Engineer: The target is a TlpA family protein disulfide reductase from an Acidobacteriota bacterium. Its sequence, possibly a single domain, is: MPAGSGAGAKDKVGRLPKDSVASNQLRTLDGRSFSLSDLRGQVVVLDFFAIWCGHSKQHIPTMTRFNNEDNKRGLQIIGLAVKDGDSTPDRVSKFIRDHGINYPVGMARDPEFVSYVDSSDVSVPQTLVYARDGRLVAHFRGHDDNIASELTSVIRRELEK

The starting antibody Fv is: VH: EVKLEESGGGLVQPGGSMKLSCVASGFIFILYSMNWVRQSPEKGLEWVAEIKNKLRGGGTHYAESVKGRFTISRDDSKSSVYLQMNNLRPEDTGIYYCTRLTSDEDTYWGQGTLVTVSA VL: DIVLTQSPASLAVSLGQRATISCRASESLEYDGFNELNWFQQKPGQPPKLLIYSASKLASGVPARFSGSGSGTDFSLNIHPMEEDDIAMYFCQQTFSDVYTFGGGTKLEIK

A model of the two together, with the target as the first chain:
Amino acid sequence: MPAGSGAGAKDKVGRLPKDSVASNQLRTLDGRSFSLSDLRGQVVVLDFFAIWCGHSKQHIPTMTRFNNEDNKRGLQIIGLAVKDGDSTPDRVSKFIRDHGINYPVGMARDPEFVSYVDSSDVSVPQTLVYARDGRLVAHFRGHDDNIASELTSVIRRELEK
Amino acid sequence: EVKLEESGGGLVQPGGSMKLSCVASGFIFILYSMNWVRQSPEKGLEWVAEIKNKLRGGGTHYAESVKGRFTISRDDSKSSVYLQMNNLRPEDTGIYYCTRLTSDEDTYWGQGTLVTVSA
Amino acid sequence: DIVLTQSPASLAVSLGQRATISCRASESLEYDGFNELNWFQQKPGQPPKLLIYSASKLASGVPARFSGSGSGTDFSLNIHPMEEDDIAMYFCQQTFSDVYTFGGGTKLEIK
């Protein structure tokens, strides 16, 4: 049975995530562990991507720039590579090095991925932005110049708060 | 839990056709490439075919021994993968496994379905 | 296609002793410092079960008496101490190329 199908199951923009989502431990390949609840006080960006996806690759420079400029101002970016059979930890580690990713990256397993996204639309990339108080304030699907611009605006607005 | 359940095997004459099915559960099927692997006493384990997931474009790949005769396909709405086997030969006899193969521990196999090609 | 040559084809090992199975690849399986070779155990009437991935990493739930080593073209599976539950066929598999291939198998018995 596919997981995560059901009306109203996903967190809505403007609201705090469910407790199970907020406490979920996101383990990164460099050995760190994060949860949304522990990151309260920071603006958090979760970037769900796949190493074979061209659109995911195209937004890496933007995310790297945010990390360089805004991490000290309270921004935490966490990349989450979708586990799909070809995207193993070793291959994701190579992807991180090849693309100069400077923020933490972990593996998103199926239950974790569908905790954050609509199970009827599991496309990549998907980017979620959480405010300092933990509310989900934006959810982007895909990548283009409009999405990059809107993401920039949301992150900067939330950092000023 | 991940489950892969094959069906459709049986006895078939050389030159005949058969379609195998595999129903998957316990994971988000559309995120995964799927494979068929066969096993015989003479040849051991032999990879047969792969179909990539939708996000990778759904491309198919085949072992040389089956190219032109076998077709792998999938129906994401039914979490199912299929193997259409045409112009079967005695050397195609074996247990056919539906598999989710990876280069890490996230590898799963079905129980297999027996295909016997004999006059 | 990458050819995997296992040796020996058959092996008998006394309880409590060490069993060593070799797998040699026709070309290097190294990908950016990682080696894309798996080991499977198969008991009669069952599908293969993953033991080792990435040449040396133990799969979840597999006893610590199993270990893998090697790099490049030469790999080994070790079982120590040998137990009755370990009587099975063992296969190596490469995932380095898009065409996955398997070794010919090694039958492991108690003796």
């Amino acid at each position: 049975m596919p997981a995560g199908s059901g009306a109203g199951a996903k967190d809505k923009v403007g609201r705090l995530p469910k407790d199970s989502v907020a406490s979920n431990q996101l383990r990164t390949l460099d050995g760190r562990s994060f949860s949304l609840s522990d990151l309260r006080g920071q603006v958090v960006v979760l970037d769900f991507f796949a190493i074979w996806c061209g659109h995911s690759k195209q937004h890496i420079p933007t995310m790297t720039r945010f990390n360089n400029e805004d991490n000290k101002r309270g921004l935490q970016i966490i990349g989450l590579a979708v586990k799909d059979g070809d995207s193993t930890p070793d291959r994701v580690s190579k992807f991180i090095r090849d693309h100069g990713i400077n923020y933490p990256v972990g593996m998103a397993r199926d239950p974790e991925f569908v905790s954050y996204v609509d199970s009827s639309d599991v496309s990549v990339p998907q980017t979620l932005v959480y405010a300092r108080d933990g509310r989900l304030v934006a959810h982007f699907r895909g990548h283009d110049d409009n999405i990059a611009s809107e993401l920039t605006s949301v992150i900067r607005r939330e950092l000023e708060k | 839990e991940v489950k892969l359940e094959e069906s459709g095997g049986g006895l078939v004459q050389p030159g005949g056709s058969m379609k195998l099915s595999c129903v998957a559960s316990g994971f988000i099927f559309i995120l995964y490439s799927m494979n068929w692997v066969r096993q015989s006493p003479e040849k051991g384990l032999e990879w047969v075919a792969e179909i990539k997931n939708k996000l990778r474009g759904g491309g198919t790949h085949y072992a040389e021994s089956v190219k032109g005769r076998f077709t792998i396909s999938r129906d994401d709405s039914k979490s199912s993968v299929y193997l259409q086997m045409n112009n079967l030969r005695p050397e195609d006899t074996g247990i056919y496994y539906c598999t989710r193969l990876t280069s890490d521990e996230d590898t799963y196999w079905g129980q297999g379905t027996l295909v016997t090609v004999s006059a | 296609d990458i050819v995997l040559t296992q040796s020996p084809a058959s092996l008998a090992v006394s309880l409590g002793q060490r069993a060593t199975i070799s797998c040699r690849a026709s070309e290097s399986l190294e990908y950016d410092g990682f080696n894309e070779l798996n080991w499977f155990q198969q008991k009669p009437g069952q599908p293969p079960k993953l033991l080792i991935y990435s040449a040396s990493k133990l799969a979840s739930g597999v006893p610590a008496r199993f270990s893998g080593s090697g790099s490049g073209t030469d790999f080994s599976l070790n079982i120590h101490p040998m137990e009755e539950d370990d009587i099975a066929m063992y296969f190596c598999q490469q995932t380095f190329s898009d065409v996955y291939t398997f070794g010919g198998g090694t039958k492991l018995e108690i003796k």

Where does it sit?

Analyst: With each chain numbered sequentially, the heavy chain covers the target's K83–D86 stretch, D110 and a hydrophobic patch including W52, F113 and V122. The light chain meets a charged helix carrying D90, R91 and K94. All structures and outcomes here are computational predictions, with nothing measured.

Engineer: Round one is heavy I28E+S103K. What happens?

Analyst: Predicted affinity is much higher, and this becomes the reference. In CDR-H3, S103 only grazes the target, whereas K103 packs against D86 and R91 and forms a backbone hydrogen bond with G85. In CDR-H1, E28 keeps isoleucine's contacts with D110 and V114. Lysine plausibly suits the acidic loop, but the pose also shifts, so neither swap can take sole credit.

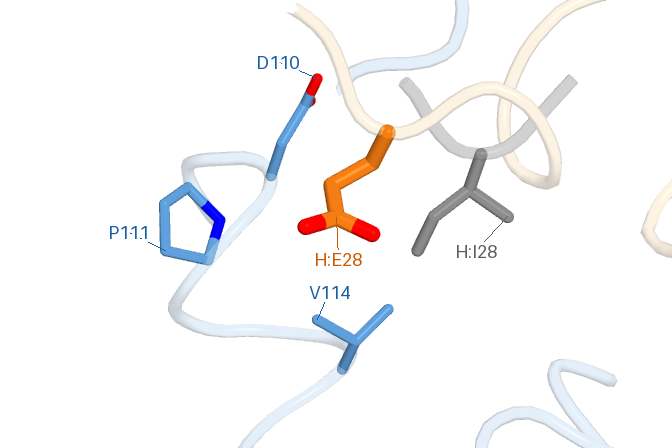
Heavy I28E beside target D110, P111 and V114, with the old side chain gray, the new one orange and the target blue. In every panel, a dashed line is a polar contact in that particular model; some don't hold up in repeat predictions, and the text doesn't count them.

Engineer: Next, heavy I30L+D104S?

Analyst: The pair is expected to enhance affinity and is carried forward. CDR-H1's L30 settles against target V122, which isoleucine hardly reaches. In CDR-H3, D104 rests on T88, while S104 hydrogen-bonds to the G85 backbone. Neighboring heavy T102 and K103 also gain hydrogen bonds, suggesting a closer fit between the loops.

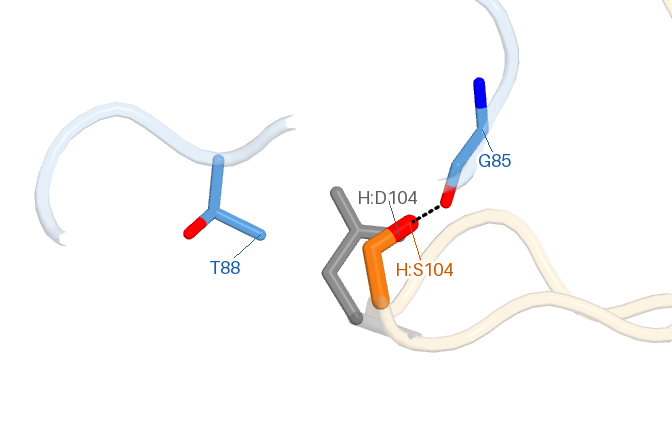
Heavy D104S with target G85 and T88.

Engineer: What about heavy E28P+S104A?

Analyst: Predicted affinity decreases, so the reference stays. P28 keeps target D110 but loses V114. Alanine has no hydroxyl, and serine's hydrogen bonds to G85 disappear, along with heavy K103's bond to D86. Either swap could be responsible.

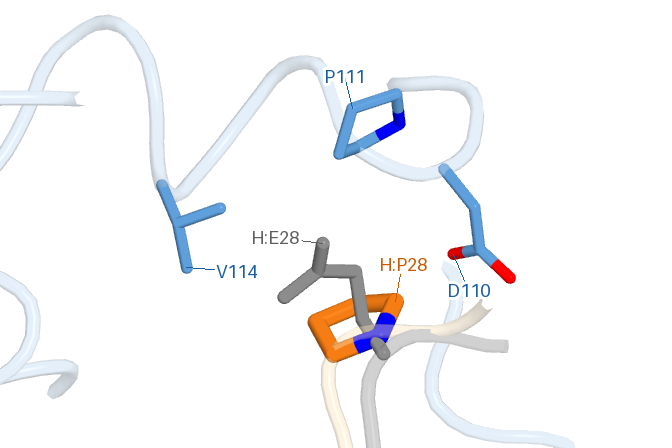
Heavy E28P with target D110, P111 and V114.

Engineer: And heavy Y32W+R56W?

Analyst: This version is predicted to bind more weakly and is dropped. In CDR-H1, W32 retains tyrosine's contacts and adds target K83. In CDR-H2, W56 still packs on target W52 but replaces arginine's salt bridges to D84 and D86 with packing and a hydrogen bond to D84. Extra bulk may be a poor substitute for positive charge here.

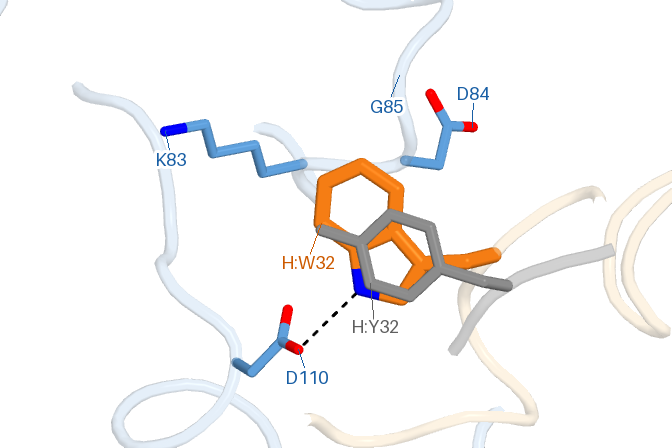
Heavy Y32W with target K83, D84, G85 and D110.

Engineer: How does heavy L31M+K103R fare?

Analyst: Predicted affinity is about the same, leaving the reference in place. CDR-H1's M31 keeps target F113 and V114, trading D110 for V82 and V122. R103 adds a salt bridge to D86 but leaves R91. Both swaps preserve the side chain's character, which may explain the tie.

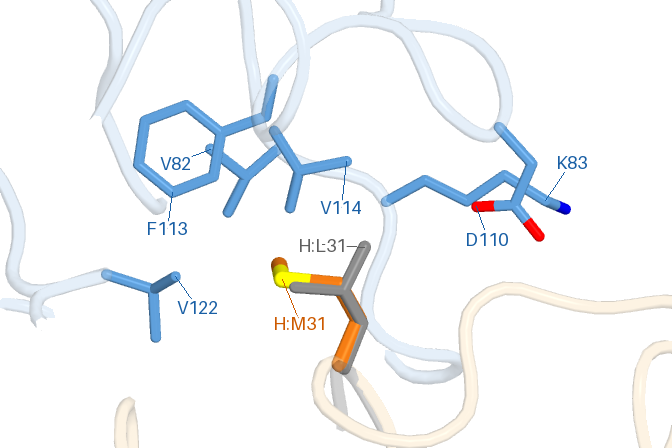
Heavy L31M with target V82, F113, V114 and V122.

Engineer: What does light D32W+F34Y do?

Analyst: It is expected to reduce affinity and is set aside. In CDR-L1, D32 forms a salt bridge with target K94, though close to the like-charged D98. Tryptophan instead packs along R91, K94 and F95 and hydrogen-bonds to D98. Y34 turns phenylalanine's packing on D90 into a hydrogen bond. The lost charge pair may outweigh these additions.

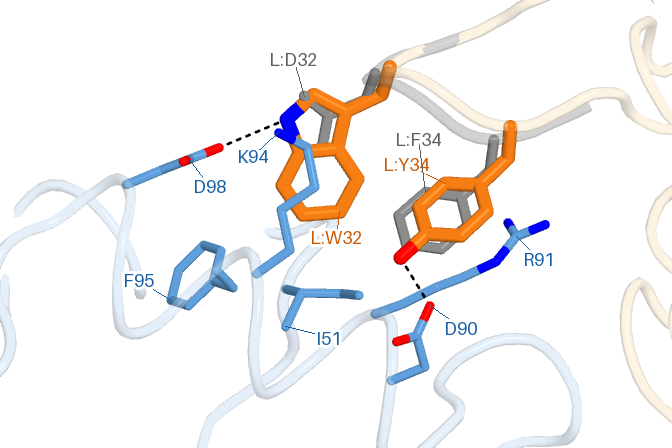
Light D32W+F34Y with target D90, R91, K94, F95 and D98.

Engineer: Then heavy Y32F+N53S?

Analyst: Predicted affinity increases, making this the reference. F32 still packs on target D84 and G85 but gives up tyrosine's contact with D110, including the hydrogen bond. In CDR-H2, N53 skims D84, and S53 has no consistent contact. Nearby, heavy K54 gains V122 and heavy L55 gains D84, so the benefit may come indirectly, through loop positioning.

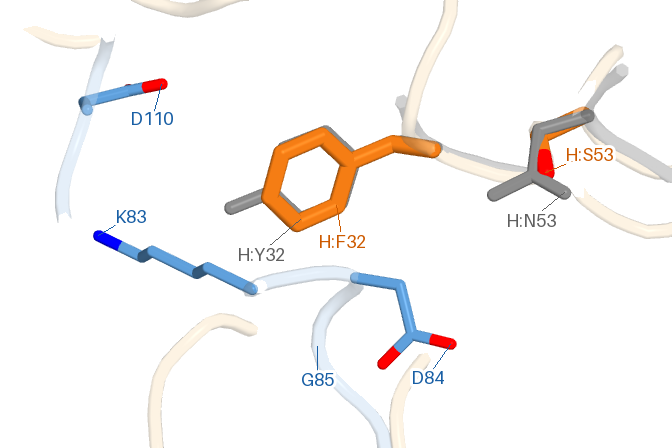
Heavy Y32F+N53S with target K83, D84, G85 and D110.

Engineer: What comes of heavy S33D+D106E?

Analyst: Predicted affinity is essentially unchanged, and the reference holds. CDR-H1's S33 has no steady contact, and aspartate puts a negative charge near target D86. In CDR-H3, the longer E106 packs on G85, which D106 only brushes. The effects could be small or could cancel.

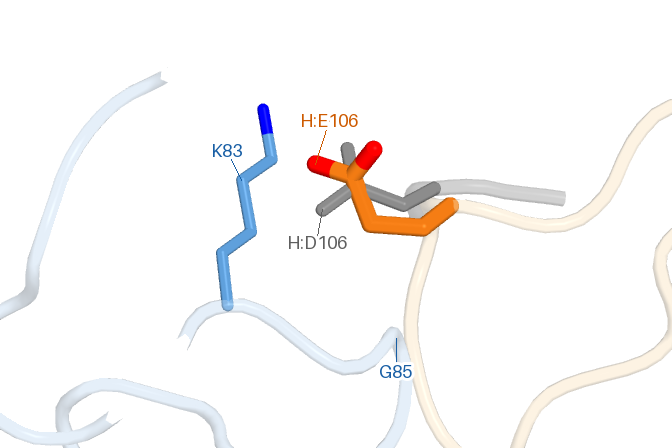
Heavy D106E with target K83 and G85.

Engineer: And heavy L30D+S104G?

Analyst: Predicted affinity is much lower, so neither is kept. Charged D30 loses leucine's packing on the nonpolar target V122, and G104 loses serine's hydrogen bonds to G85. Heavy R56's salt bridge to D84 also goes. Loosening both loops at once may explain the size of the drop.

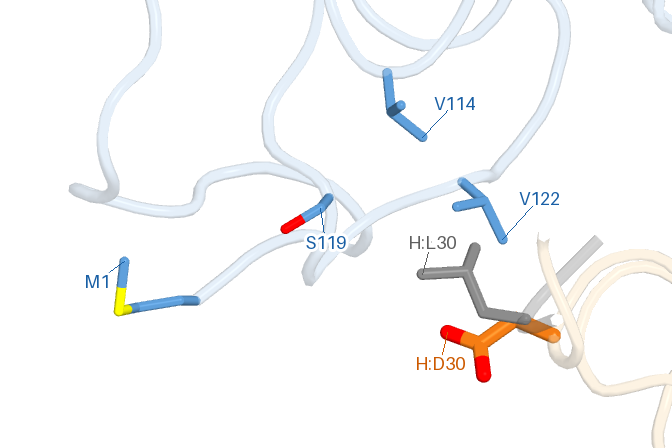
Heavy L30D with target V114, S119 and V122.

Engineer: How about heavy S33D+R56K?

Analyst: It is predicted to bind about as tightly, and the reference stays. D33 again lies near target D86. K56 loses arginine's salt bridge to D84 but keeps the one to D86 and the packing on W52, so lysine appears an adequate stand-in.

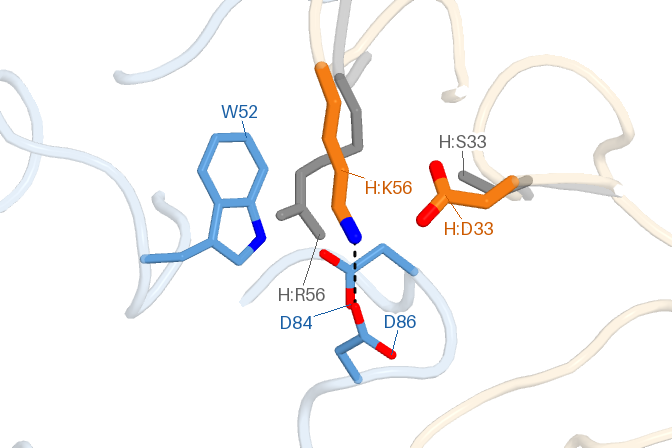
Heavy R56K+S33D with target W52, D84 and D86.

Engineer: Next is heavy S104D+D106E.

Analyst: Little change in affinity is expected, and the reference remains. D104 packs on target G85 without serine's hydrogen bonds, while E106 reaches K83 to form a salt bridge. That may compensate; either way, serine is not indispensable in this combination.

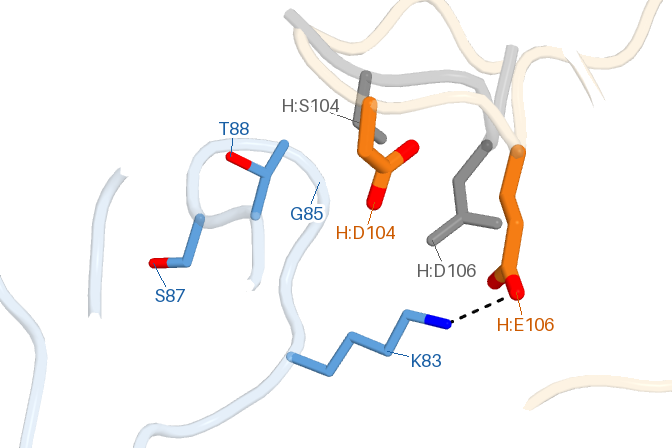
Heavy S104D+D106E with target K83, G85, S87 and T88.

Engineer: What about heavy L30M + light S54D?

Analyst: Predicted affinity holds level, so neither is adopted. M30 packs on target S119 in place of V122. In CDR-L2, D54 converts serine's hydrogen bond with R91 into a salt bridge. Both keep a partner, though the new charge pair brings no evident net gain.

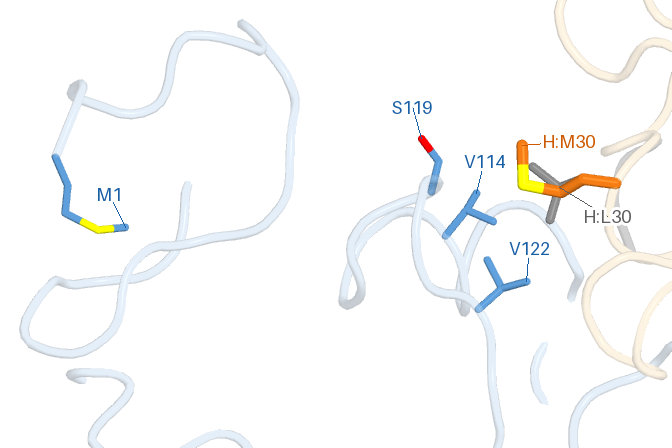
Heavy L30M with target V114, S119 and V122.

Engineer: And heavy R56N+D106E?

Analyst: This pair is predicted to bind more weakly and is discarded. Neutral N56 still touches target W52 but loses the salt bridges to D84 and D86, while E106 pairs with K83. Since D106E also appears in rounds with no net change, the missing charge at heavy 56 is the likelier cause.

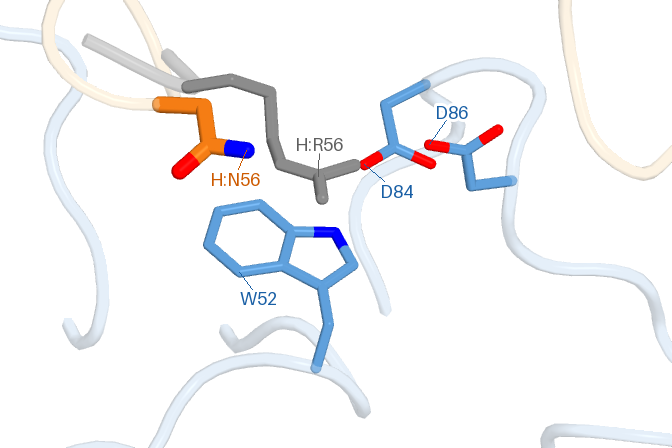
Heavy R56N with target W52, D84 and D86.

Engineer: What happens with heavy L31F+T102I?

Analyst: It is expected to reduce affinity sharply, and the reference stands. F31 extends leucine's packing on target F113 to V114 and V122. In CDR-H3, I102 still touches G85 but lacks threonine's hydroxyl to bond with its backbone, and heavy K103 and S104 lose backbone hydrogen bonds too. That disruption is a plausible cause, although crowding by F31 cannot be excluded.

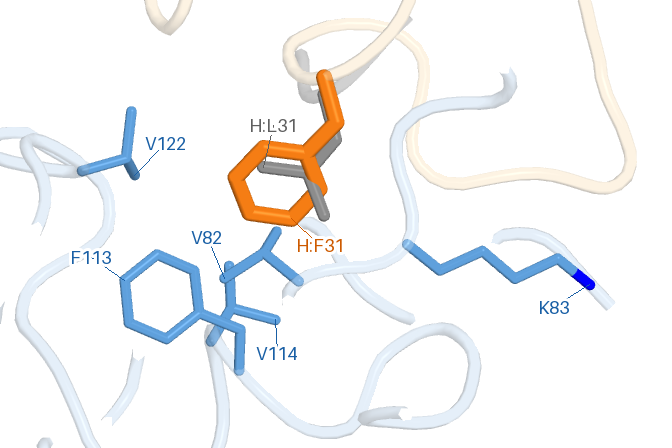
Heavy L31F with target V82, F113, V114 and V122.

Engineer: Which design is best overall?

Analyst: The round-seven reference, carrying heavy I28E+I30L+Y32F+N53S+S103K+D104S. Its modelled interface is confident, and it is predicted to bind much more tightly than the start. Its sequence is: VH: EVKLEESGGGLVQPGGSMKLSCVASGFEFLLFSMNWVRQSPEKGLEWVAEIKSKLRGGGTHYAESVKGRFTISRDDSKSSVYLQMNNLRPEDTGIYYCTRLTKSEDTYWGQGTLVTVSA VL: DIVLTQSPASLAVSLGQRATISCRASESLEYDGFNELNWFQQKPGQPPKLLIYSASKLASGVPARFSGSGSGTDFSLNIHPMEEDDIAMYFCQQTFSDVYTFGGGTKLEIK

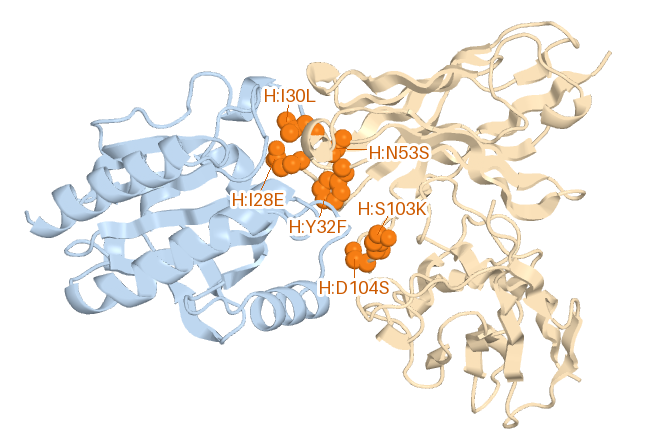
The final complex, with the target pale blue, the binder pale orange and side chains that differ from the start as orange spheres.

Engineer: So what does this target want from a binder?

Analyst: The predictions favor positive charge and hydrogen bonding around the target's D84–G85–D86 loop: arginine or lysine at heavy 56 and 103, threonine at heavy 102, and serine at heavy 104, where aspartate is tolerated alongside E106. They favor heavy F32 against that loop, E28 by D110 and V114, and leucine or methionine at heavy 30 and 31, with heavy L55 also covering the hydrophobic patch. On the helix, the best design pairs light D32, E36 and K57 with target K94, R91 and D90, respectively, and packs light F34 alongside.

They disfavor combinations that remove the charge at heavy 56 or light 32, put aspartate at heavy 30, shrink heavy 104 to alanine or glycine, or take the hydroxyl from heavy 102. Bigger aromatics add contacts, yet appear only in designs with lower predicted affinity. Because every swap comes paired, these single-position preferences remain inferences.